# Shaping a minibinder against a thioesterase-like protein

Our target was a thioesterase-like protein from Actinomycetota: MVKETGKLFWGHRDVVRSDWIDYNGHFNAGYYAVCFDDAIETWMDYIGLGPTHREEFSVTTFSAENHITYIQEVAEGSNLSISTQLLGFDRKRIHALQTMWNSDEEFMAATCEVMSLHVSEETRRVSEMNEAVYKRLAEIWVLHGDLLVPPQVGHQMGVPVK

We started from this 93-residue minibinder: MAKTKIIEQWFLIIDIRAYDDENPGDEEKPAMYSEISIPTPDFSEDNRKEILAEGEKGMRIYMDYLERKGLFKNLRADVYFELREVEVEVEEN

The two are predicted to dock like this:
């Protein structure tokens, strides 16, 4: 089997900062989670749910469930790239797998399987995304929908088929 | 295709949950659930406390971050060890 990673969204990059390293010299697990949360913002911007859109239409998104799997430690100063693979979506929910890569040494450091909800700020309830965002996800699905699902995906989360 | 087998592996688990009416969901289930799993293949009684302390720091860092973002109230968290089955690739002799 061959996984086609070139089709994924690669728009988020970071560098392991000194303040992410605890006094024992390890990249702290909590900062892995913070880094993935930052990468969700980049992903939301890519799919059309960035800050300008959210303010204009009075909507937001949040991660209702995520599972972060730590794989391999990265050193201070390492260059990180986070890929995002769309796993499923409907008009209210986005299921994705984010993978953190050490791009200097070319290994997978961690993964984050996430279910994101679209929410109206006016009602404070889950709401349907507008048609432009939904069509954008459908376009991305053409690229991602036939890709093999990595073994790190296996939690009981998914978008119900209607 | 590579051959695989099932092994048991210890993990450190960090669980964070929110039960908050401002983030609607099932009242009997959390509005948000986050799990961080860290394989701890060298886990033993000798390093149990050290590993747990590092996990508790990670829990506090992420909880503080979530609280600063203000999306959730009433966060609950736990850190614990769990033995899990994992599928791994096997090299042929």
């Amino acid at each position: 089997m061959v996984k086609e990673t070139g089709k994924l969204f690669w728009g988020h990059r970071d560098v392991v900062r000194s303040d992410w390293i605890d006094y024992n010299g390890h990249f702290n697990a909590g900062y892995y989670a913070v880094c993935f949360d930052d990468a969700i913002e980049t992903w939301m911007d890519y799919i059309g749910l960035g800050p300008t859109h959210r303010e204009e239409f009075s909507v937001t998104t949040f991660s209702a469930e995520n599972h972060i799997t730590y794989i391999q430690e990265v050193a201070e100063g390492s260059n990180l790239s986070i890929s995002t693979q769309l796993l499923g979506f409907d008009r209210k929910r986005i299921h994705a797998l984010q993978t953190m890569w050490n791009s200097d040494e070319e290994f997978m450091a961690a993964t984050c399987e996430v279910m994101s909800l679209h929410v109206s700020e006016e009602t404070r309830r889950v709401s349907e995304m507008n048609e432009a965002v939904y069509k954008r996800l459908a376009e991305i699905w053409v690229l991602h929908g036939d890709l093999l699902v990595p073994p790190q995906v296996g939690h009981q989360m998914g978008v119900p088929v209607k | 295709m590579a051959k695989t087998k099932i092994i048991e592996q210890w993990f450190l688990i960090i669980d964070i949950r929110a039960y908050d009416d401002e983030n609607p969901g099932d009242e009997e289930k959390p509005a948000m659930y986050s799990e961080i799993s860290i394989p701890t293949p060298d886990f033993s009684e000798d390093n149990r406390k050290e590993i747990l302390a590092e996990g508790e720091k990670g829990m506090r860092i992420y909880m503080d971050y979530l609280e600063r973002k203000g999306l959730f109230k009433n966060l609950r968290a736990d850190v614990y060890f769990e033995l899990r089955e994992v599928e791994v690739e096997v090299e042929e002799n």

Picture the site in two parts. The binder's second strand paired, backbone to backbone, with the target strand from Ala64 to Tyr70. Beside it, the binder's first helix lay across target Asn28 to Asp37. Every structure and binding outcome here was predicted by computation, and none was measured. All replacements were made in the binder, always on the running best.

## 1. M32W, Y65I and K69N

Together, M32W, Y65I and K69N were predicted to weaken binding greatly. The variant could not be placed reliably, so we have only the old contacts to go on. Met32 had grazed the target strand, while helix residues Tyr65 and Lys69 had held target Asp37 through a hydrogen bond and a salt bridge. Removing both the hydroxyl and the charge may have been costly.

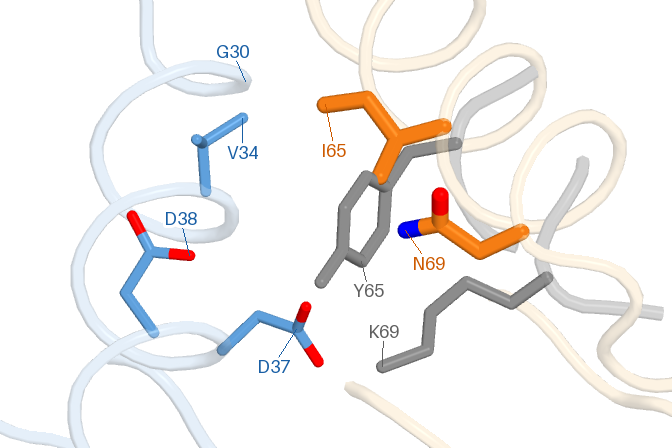
Y65I and K69N near target Val34, Asp37 and Asp38, with old side chains gray, new ones orange and target residues blue. The close-ups each come from a single predicted structure, whose polar contacts are dashed; the text goes by what most predictions agree on, which may be fewer bonds.

## 2. S37T, G58R and Y62R

With S37T, G58R and Y62R, the modelled binder fell far short of the running best. Again, no trustworthy arrangement emerged. Ser37 had paired with the target strand. On the helix, Gly58 had sat near target Asn28 and Gly30, and Tyr62 against target Ala33. Two long, charged arginines probably fitted poorly in such close quarters.

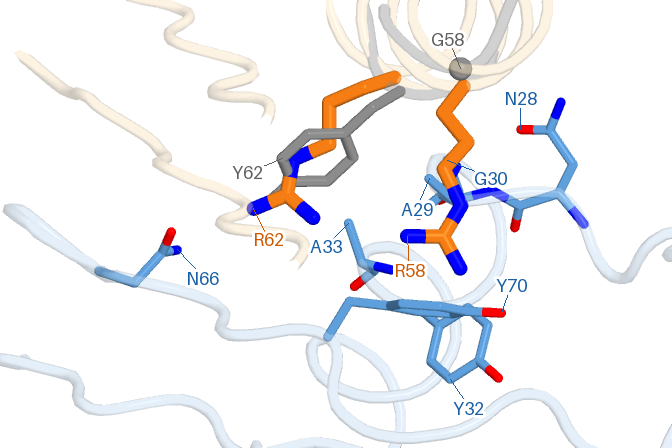
Y62R and G58R, laid onto the earlier design's pose, near target Asn28, Gly30 and Ala33.

## 3. G58D and K69R

The G58D, K69R variant was expected to bind less avidly than the running best. Arg69 kept the salt bridge to target Asp37, and Asp58 gained packing and a hydrogen bond at target Ala29. However, binder Glu54 and Lys57 lost their hydrogen bonds to target Asn24 and Tyr23. Perhaps a side chain at position 58 nudged the helix away from that loop.

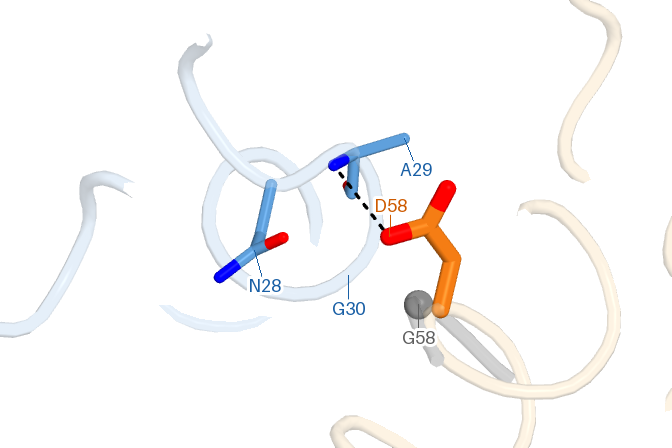
G58D beside target Asn28, Ala29 and Gly30.

## 4. M32S and Y62L

Within the binder, M32S and Y62L sharply decreased predicted affinity. Ser32 gained contacts with target Phe62 and Ser63, and Leu62 still rested on target Ala33. Binder Glu50 reached target Asn24, but contacts with target Tyr23 and Asn28 disappeared. These exchanges hardly explained so large a drop, though Tyr62's ring may have helped seat the helix.

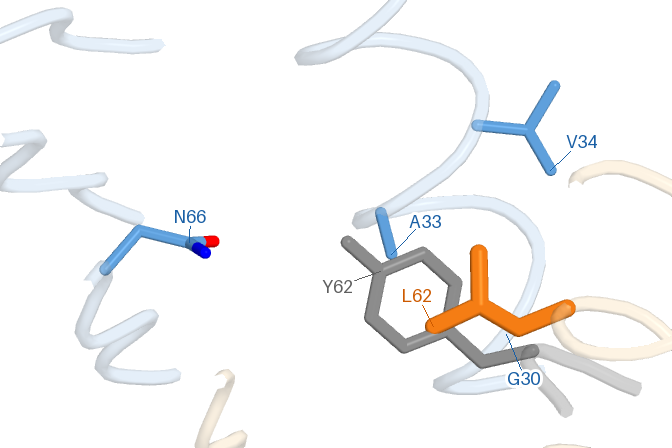
Y62L near target Gly30, Ala33, Val34 and Asn66.

## 5. E35S and L71Q

E35S and L71Q strengthened predicted binding, and both were carried forward. Ser35 preserved the strand pairing while giving up glutamate's contacts with target His67. In the loop after the helix, Leu71 had only brushed target Phe62. Gln71 lay against that ring and hydrogen-bonded to the backbone of target Thr61, something leucine's side chain cannot do. This anchor may have outweighed the losses, which included hydrogen bonds to target Ile68 and Tyr23.

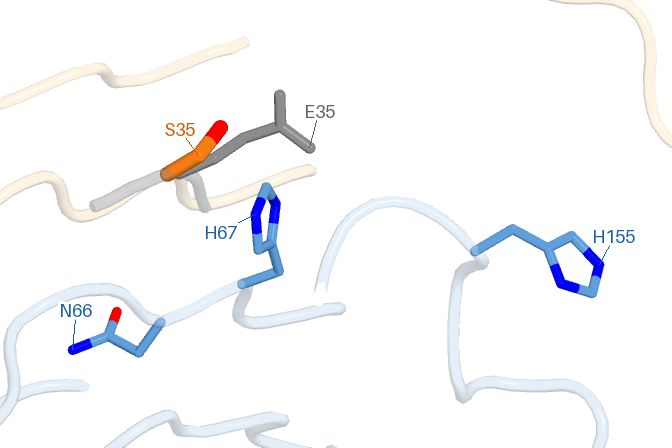
E35S near target Asn66, His67 and His155.

## 6. S35T, P39A and Y65R

Next came S35T, P39A and Y65R, and the binder underperformed the running best in the prediction. Thr35 kept the strand pairing, but Ala39 largely lost proline's contact with target Tyr70. Arg65 turned tyrosine's hydrogen bonds into salt bridges with target Asp37 and Asp38, and the binder shifted. Notice that matching charges was not enough here, possibly because packing suffered.

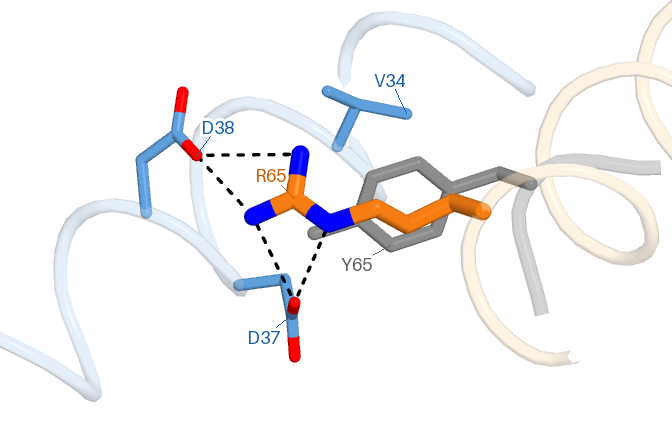
Y65R facing target Val34, Asp37 and Asp38.

## 7. A31F, I36M and S37N

The A31F, I36M, S37N variant was expected to bind about as well as the running best. All three sat on the pairing strand. Phe31, like alanine, scarcely reached the target. Met36 traded target Ile68 for Ala29 and Tyr70, and Asn37 added a hydrogen bond to target Ile68's backbone. One hydrophobic contact apparently stood in for another.

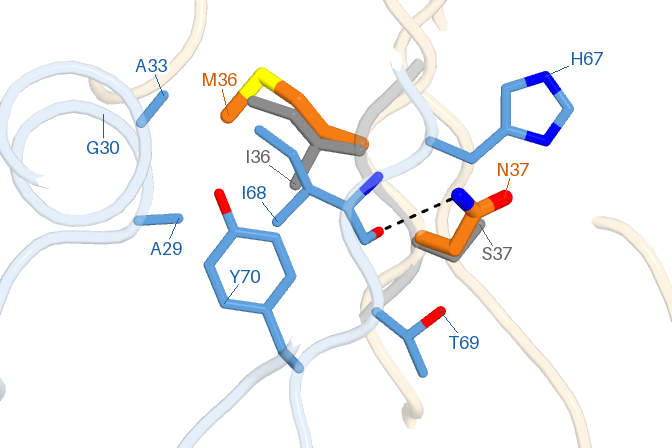
S37N and I36M near target Ala29, Ile68 and Tyr70.

## 8. F11W, E22P and K57E

The F11W, E22P and K57E replacements increased computed affinity, and all three joined the running best. On the first strand, Trp11 reached target Thr69, where the smaller phenylalanine had made no lasting contact. Loop position 22 stayed off the interface. Helix position 57, formerly skimming target Asn28, now put a negative charge near target Asp22, which would ordinarily repel.

Binder Ser35 also gained a hydrogen bond to target His67, and Ile36 touched target Ala29. A closer fit along the strands was a plausible explanation, but no single replacement could take the credit.

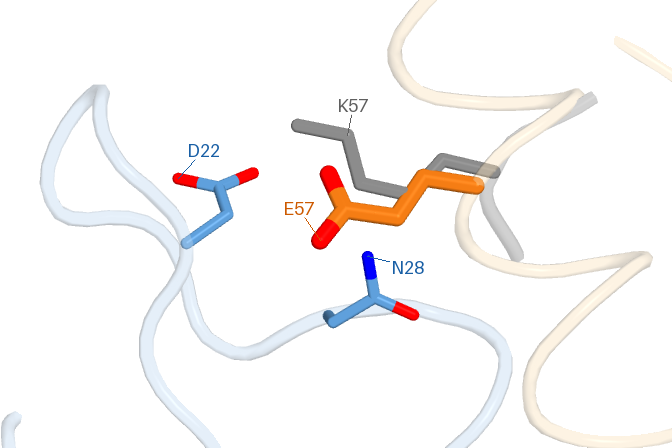
K57E near target Asp22 and Asn28.

## 9. S37N, K49A and Y65H

S37N, K49A and Y65H left predicted binding essentially unchanged. Asn37 added its bond to target Ile68, and helix position 49 remained out of contact. His65, like tyrosine, leaned on target Val34 and hydrogen-bonded to target Asp37, so a smaller polar ring seemed able to do the same job.

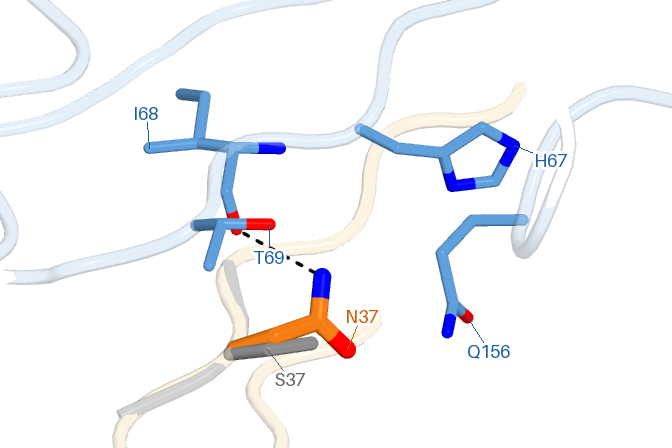
S37N beside target His67, Ile68 and Thr69.

## 10. E27D, S37N and Y65H

Modelled with E27D, S37N and Y65H, the binder performed like the running best. Neither acid at loop position 27 engaged the target. Asn37 and His65 behaved as in the previous variant, and in both variants binder Ile36 swapped target Ala29 for Ala33, apparently an even trade.

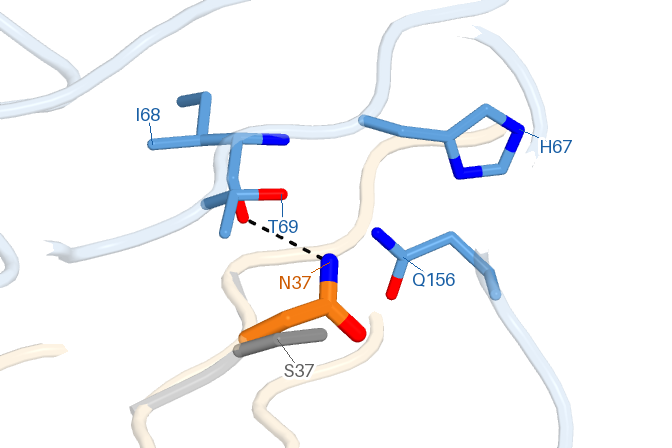
S37N near target Ile68, Thr69 and Gln156.

## 11. S37N and N74K

The S37N, N74K variant was predicted to bind about as avidly as the running best. Loop position 74 stayed clear of the target. Asn37 gained its bond to target Ile68 while Ser35 lost one to target His67, and the two may have cancelled.

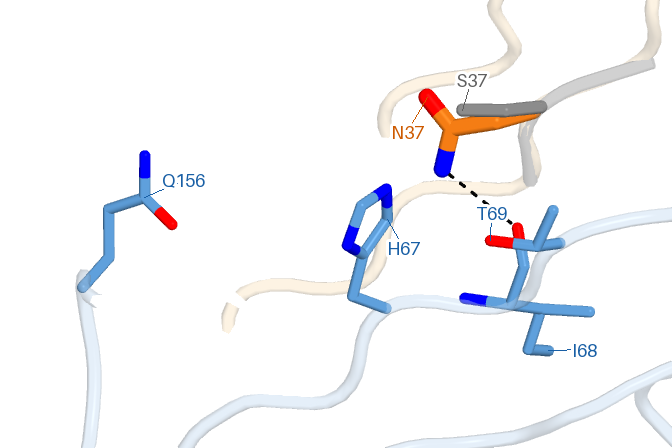
S37N alongside target His67 and Ile68.

## 12. T40L, M59K and D78E

T40L, M59K and D78E did not appreciably alter computed affinity. Loop position 40 and helix position 59 had no lasting partner before or after, and on the third strand Glu78 lost aspartate's faint contact with target Lys162. Binder Glu54 gained a hydrogen bond to target His26, but the replacements were probably too peripheral to matter.

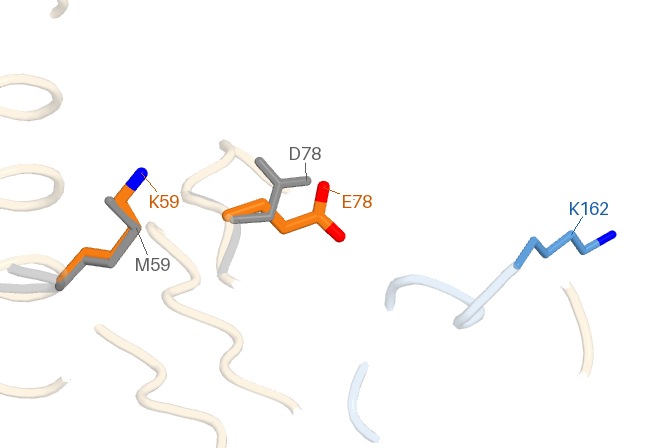
D78E and M59K with target Lys162.

## 13. S35E and S37N

S35E and S37N left modelled binding about where it was. Glu35 lost serine's hydrogen bond to target His67, Asn37 added its usual one, and both kept their backbone pairing. That glutamate could return hinted that serine had not been essential to the gain in variant 5, although the background now differed.

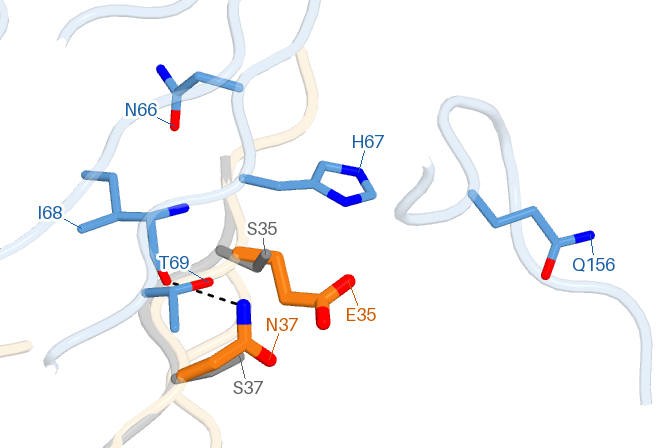
S37N and S35E along target Asn66, His67 and Ile68.

## 14. Y33E, S37I and Y62R

With Y33E, S37I and Y62R, the binder was predicted to fall far below the running best. Tyr33 had paired with target Ala64 and Asn66 and covered target Glu65 and His67, and Glu33 lost all of that. Ile37 paired with target Asn66 and Ile68 instead of Ile68 and Tyr70, so the strand had slipped by two residues. Arg62 left target Ala33 for a salt bridge with Asp37. That attraction, or repulsion between Glu33 and target Glu65, may have encouraged the slip.

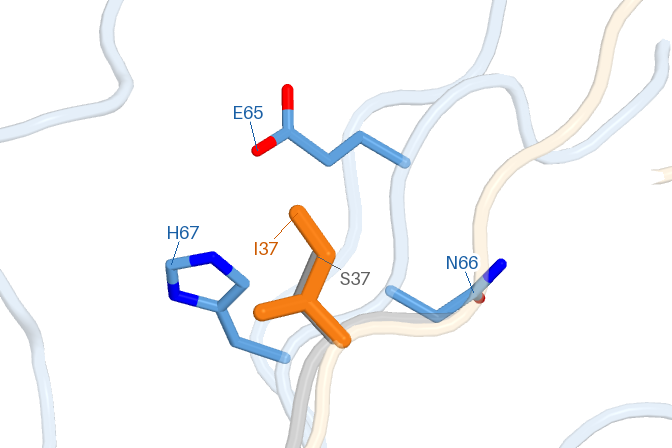
S37I near target Glu65, Asn66 and His67, with the old binder laid onto the new pose.

## 15. A2P, S37N and V90I

The A2P, S37N, V90I variant was expected to bind much like the running best. Positions 2 and 90, near the binder's ends, stayed away from the interface. The only new contact was Asn37's bond to target Ile68, which seemed to add little.

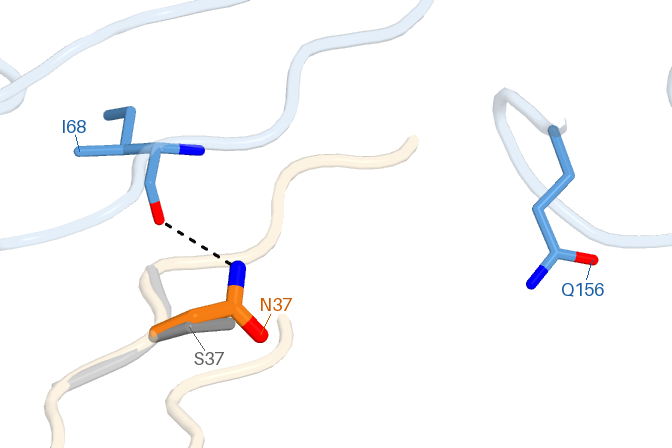
S37N with target Ile68 and Gln156.

## 16. S37N and Y65H

On their own, S37N and Y65H made no clear difference to predicted affinity. Asn37 bonded to target Ile68, and His65 preserved tyrosine's contacts with target Val34 and Asp37. This suggested that K49A and E27D had not been masking a benefit earlier.

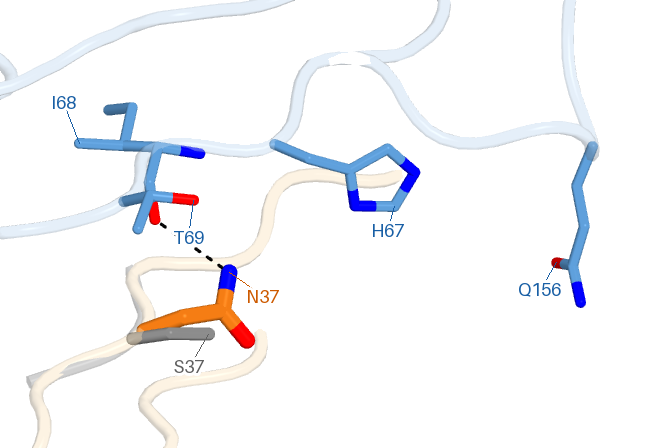
S37N facing target His67, Ile68 and Thr69.

## 17. S37N, Y65H and N74K

S37N, Y65H and N74K left computed binding roughly unchanged. Asn37 and His65 repeated their contacts, and Lys74 found no partner. Binder Met32 settled against target Ser63 while Tyr33 lifted from target His67, apparently with no net effect.

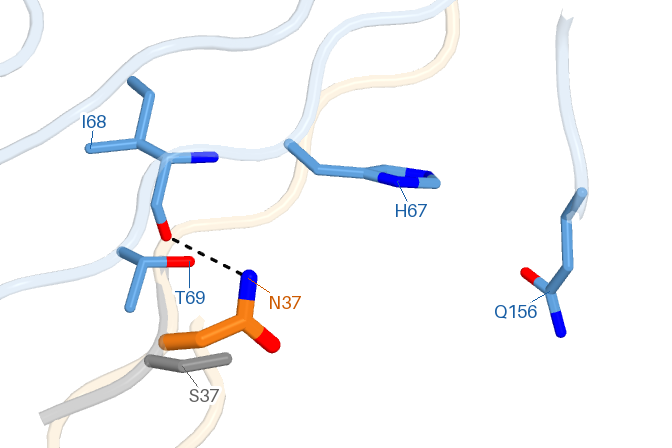
S37N near target His67, Ile68 and Gln156.

## 18. E57R, I61M and Y65F

Given E57R, I61M and Y65F, the modelled binder performed on a par with the running best. Along the helix, Arg57 replaced the like-charge pairing at target Asp22 with a salt bridge. Met61 kept target Gly30 and Tyr31 but exchanged Asn28 for Val34. Phe65 retained the ring's packing without the hydrogen bond to target Asp37. Gains and losses may have balanced, or each may have been small.

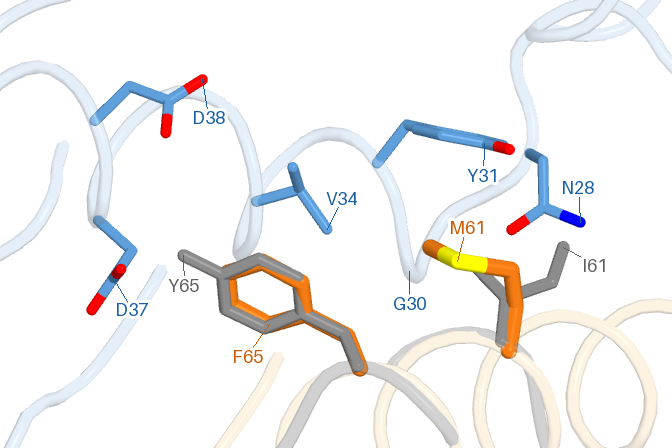
I61M and Y65F against target Gly30, Tyr31, Val34 and Asp37.

## What this target wanted

The best design overall was variant 8, carrying F11W, E22P, E35S, K57E and L71Q: MAKTKIIEQWWLIIDIRAYDDPNPGDEEKPAMYSSISIPTPDFSEDNRKEILAEGEEGMRIYMDYLERKGQFKNLRADVYFELREVEVEVEEN

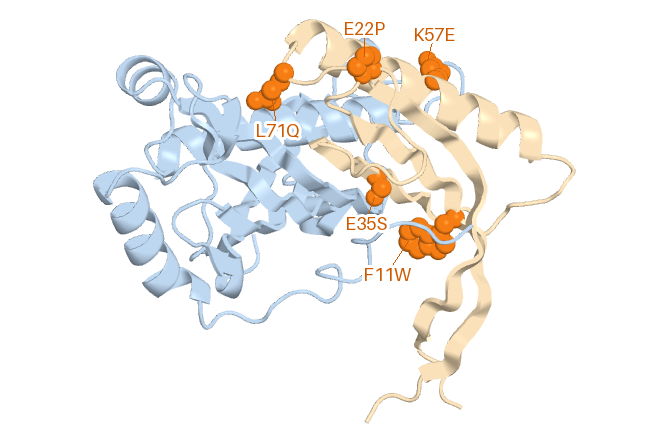
The whole final complex, with the target pale blue, the binder pale orange and side chains that differ from the start as orange spheres.

So what should you take away? The predictions favored a binder strand paired in register through positions 33, 35 and 37. Serine or glutamate served at 35, and serine or asparagine at 37, probably because the backbone did the work. Around that pairing, Tyr33 covered target Glu65 and His67, while nonpolar Ile36, Ile38 and Pro39 covered target Ile68 and Tyr70.

On the binder's helix, the predictions favored glycine at 58, a hydrophobic side chain at 61, tyrosine at 62 and an aromatic ring at 65, with Lys69 facing target Asp37. At the edges, the improved variants brought a large ring at 11 onto target Thr69 and an amide at 71 to target Thr61, though each arrived with other replacements.

The predictions argued against replacing binder Gly58 or Tyr62. Every variant that did so fared worse, although neither position was changed alone. They also gave no reason to chase extra salt bridges at the expense of packing or strand register.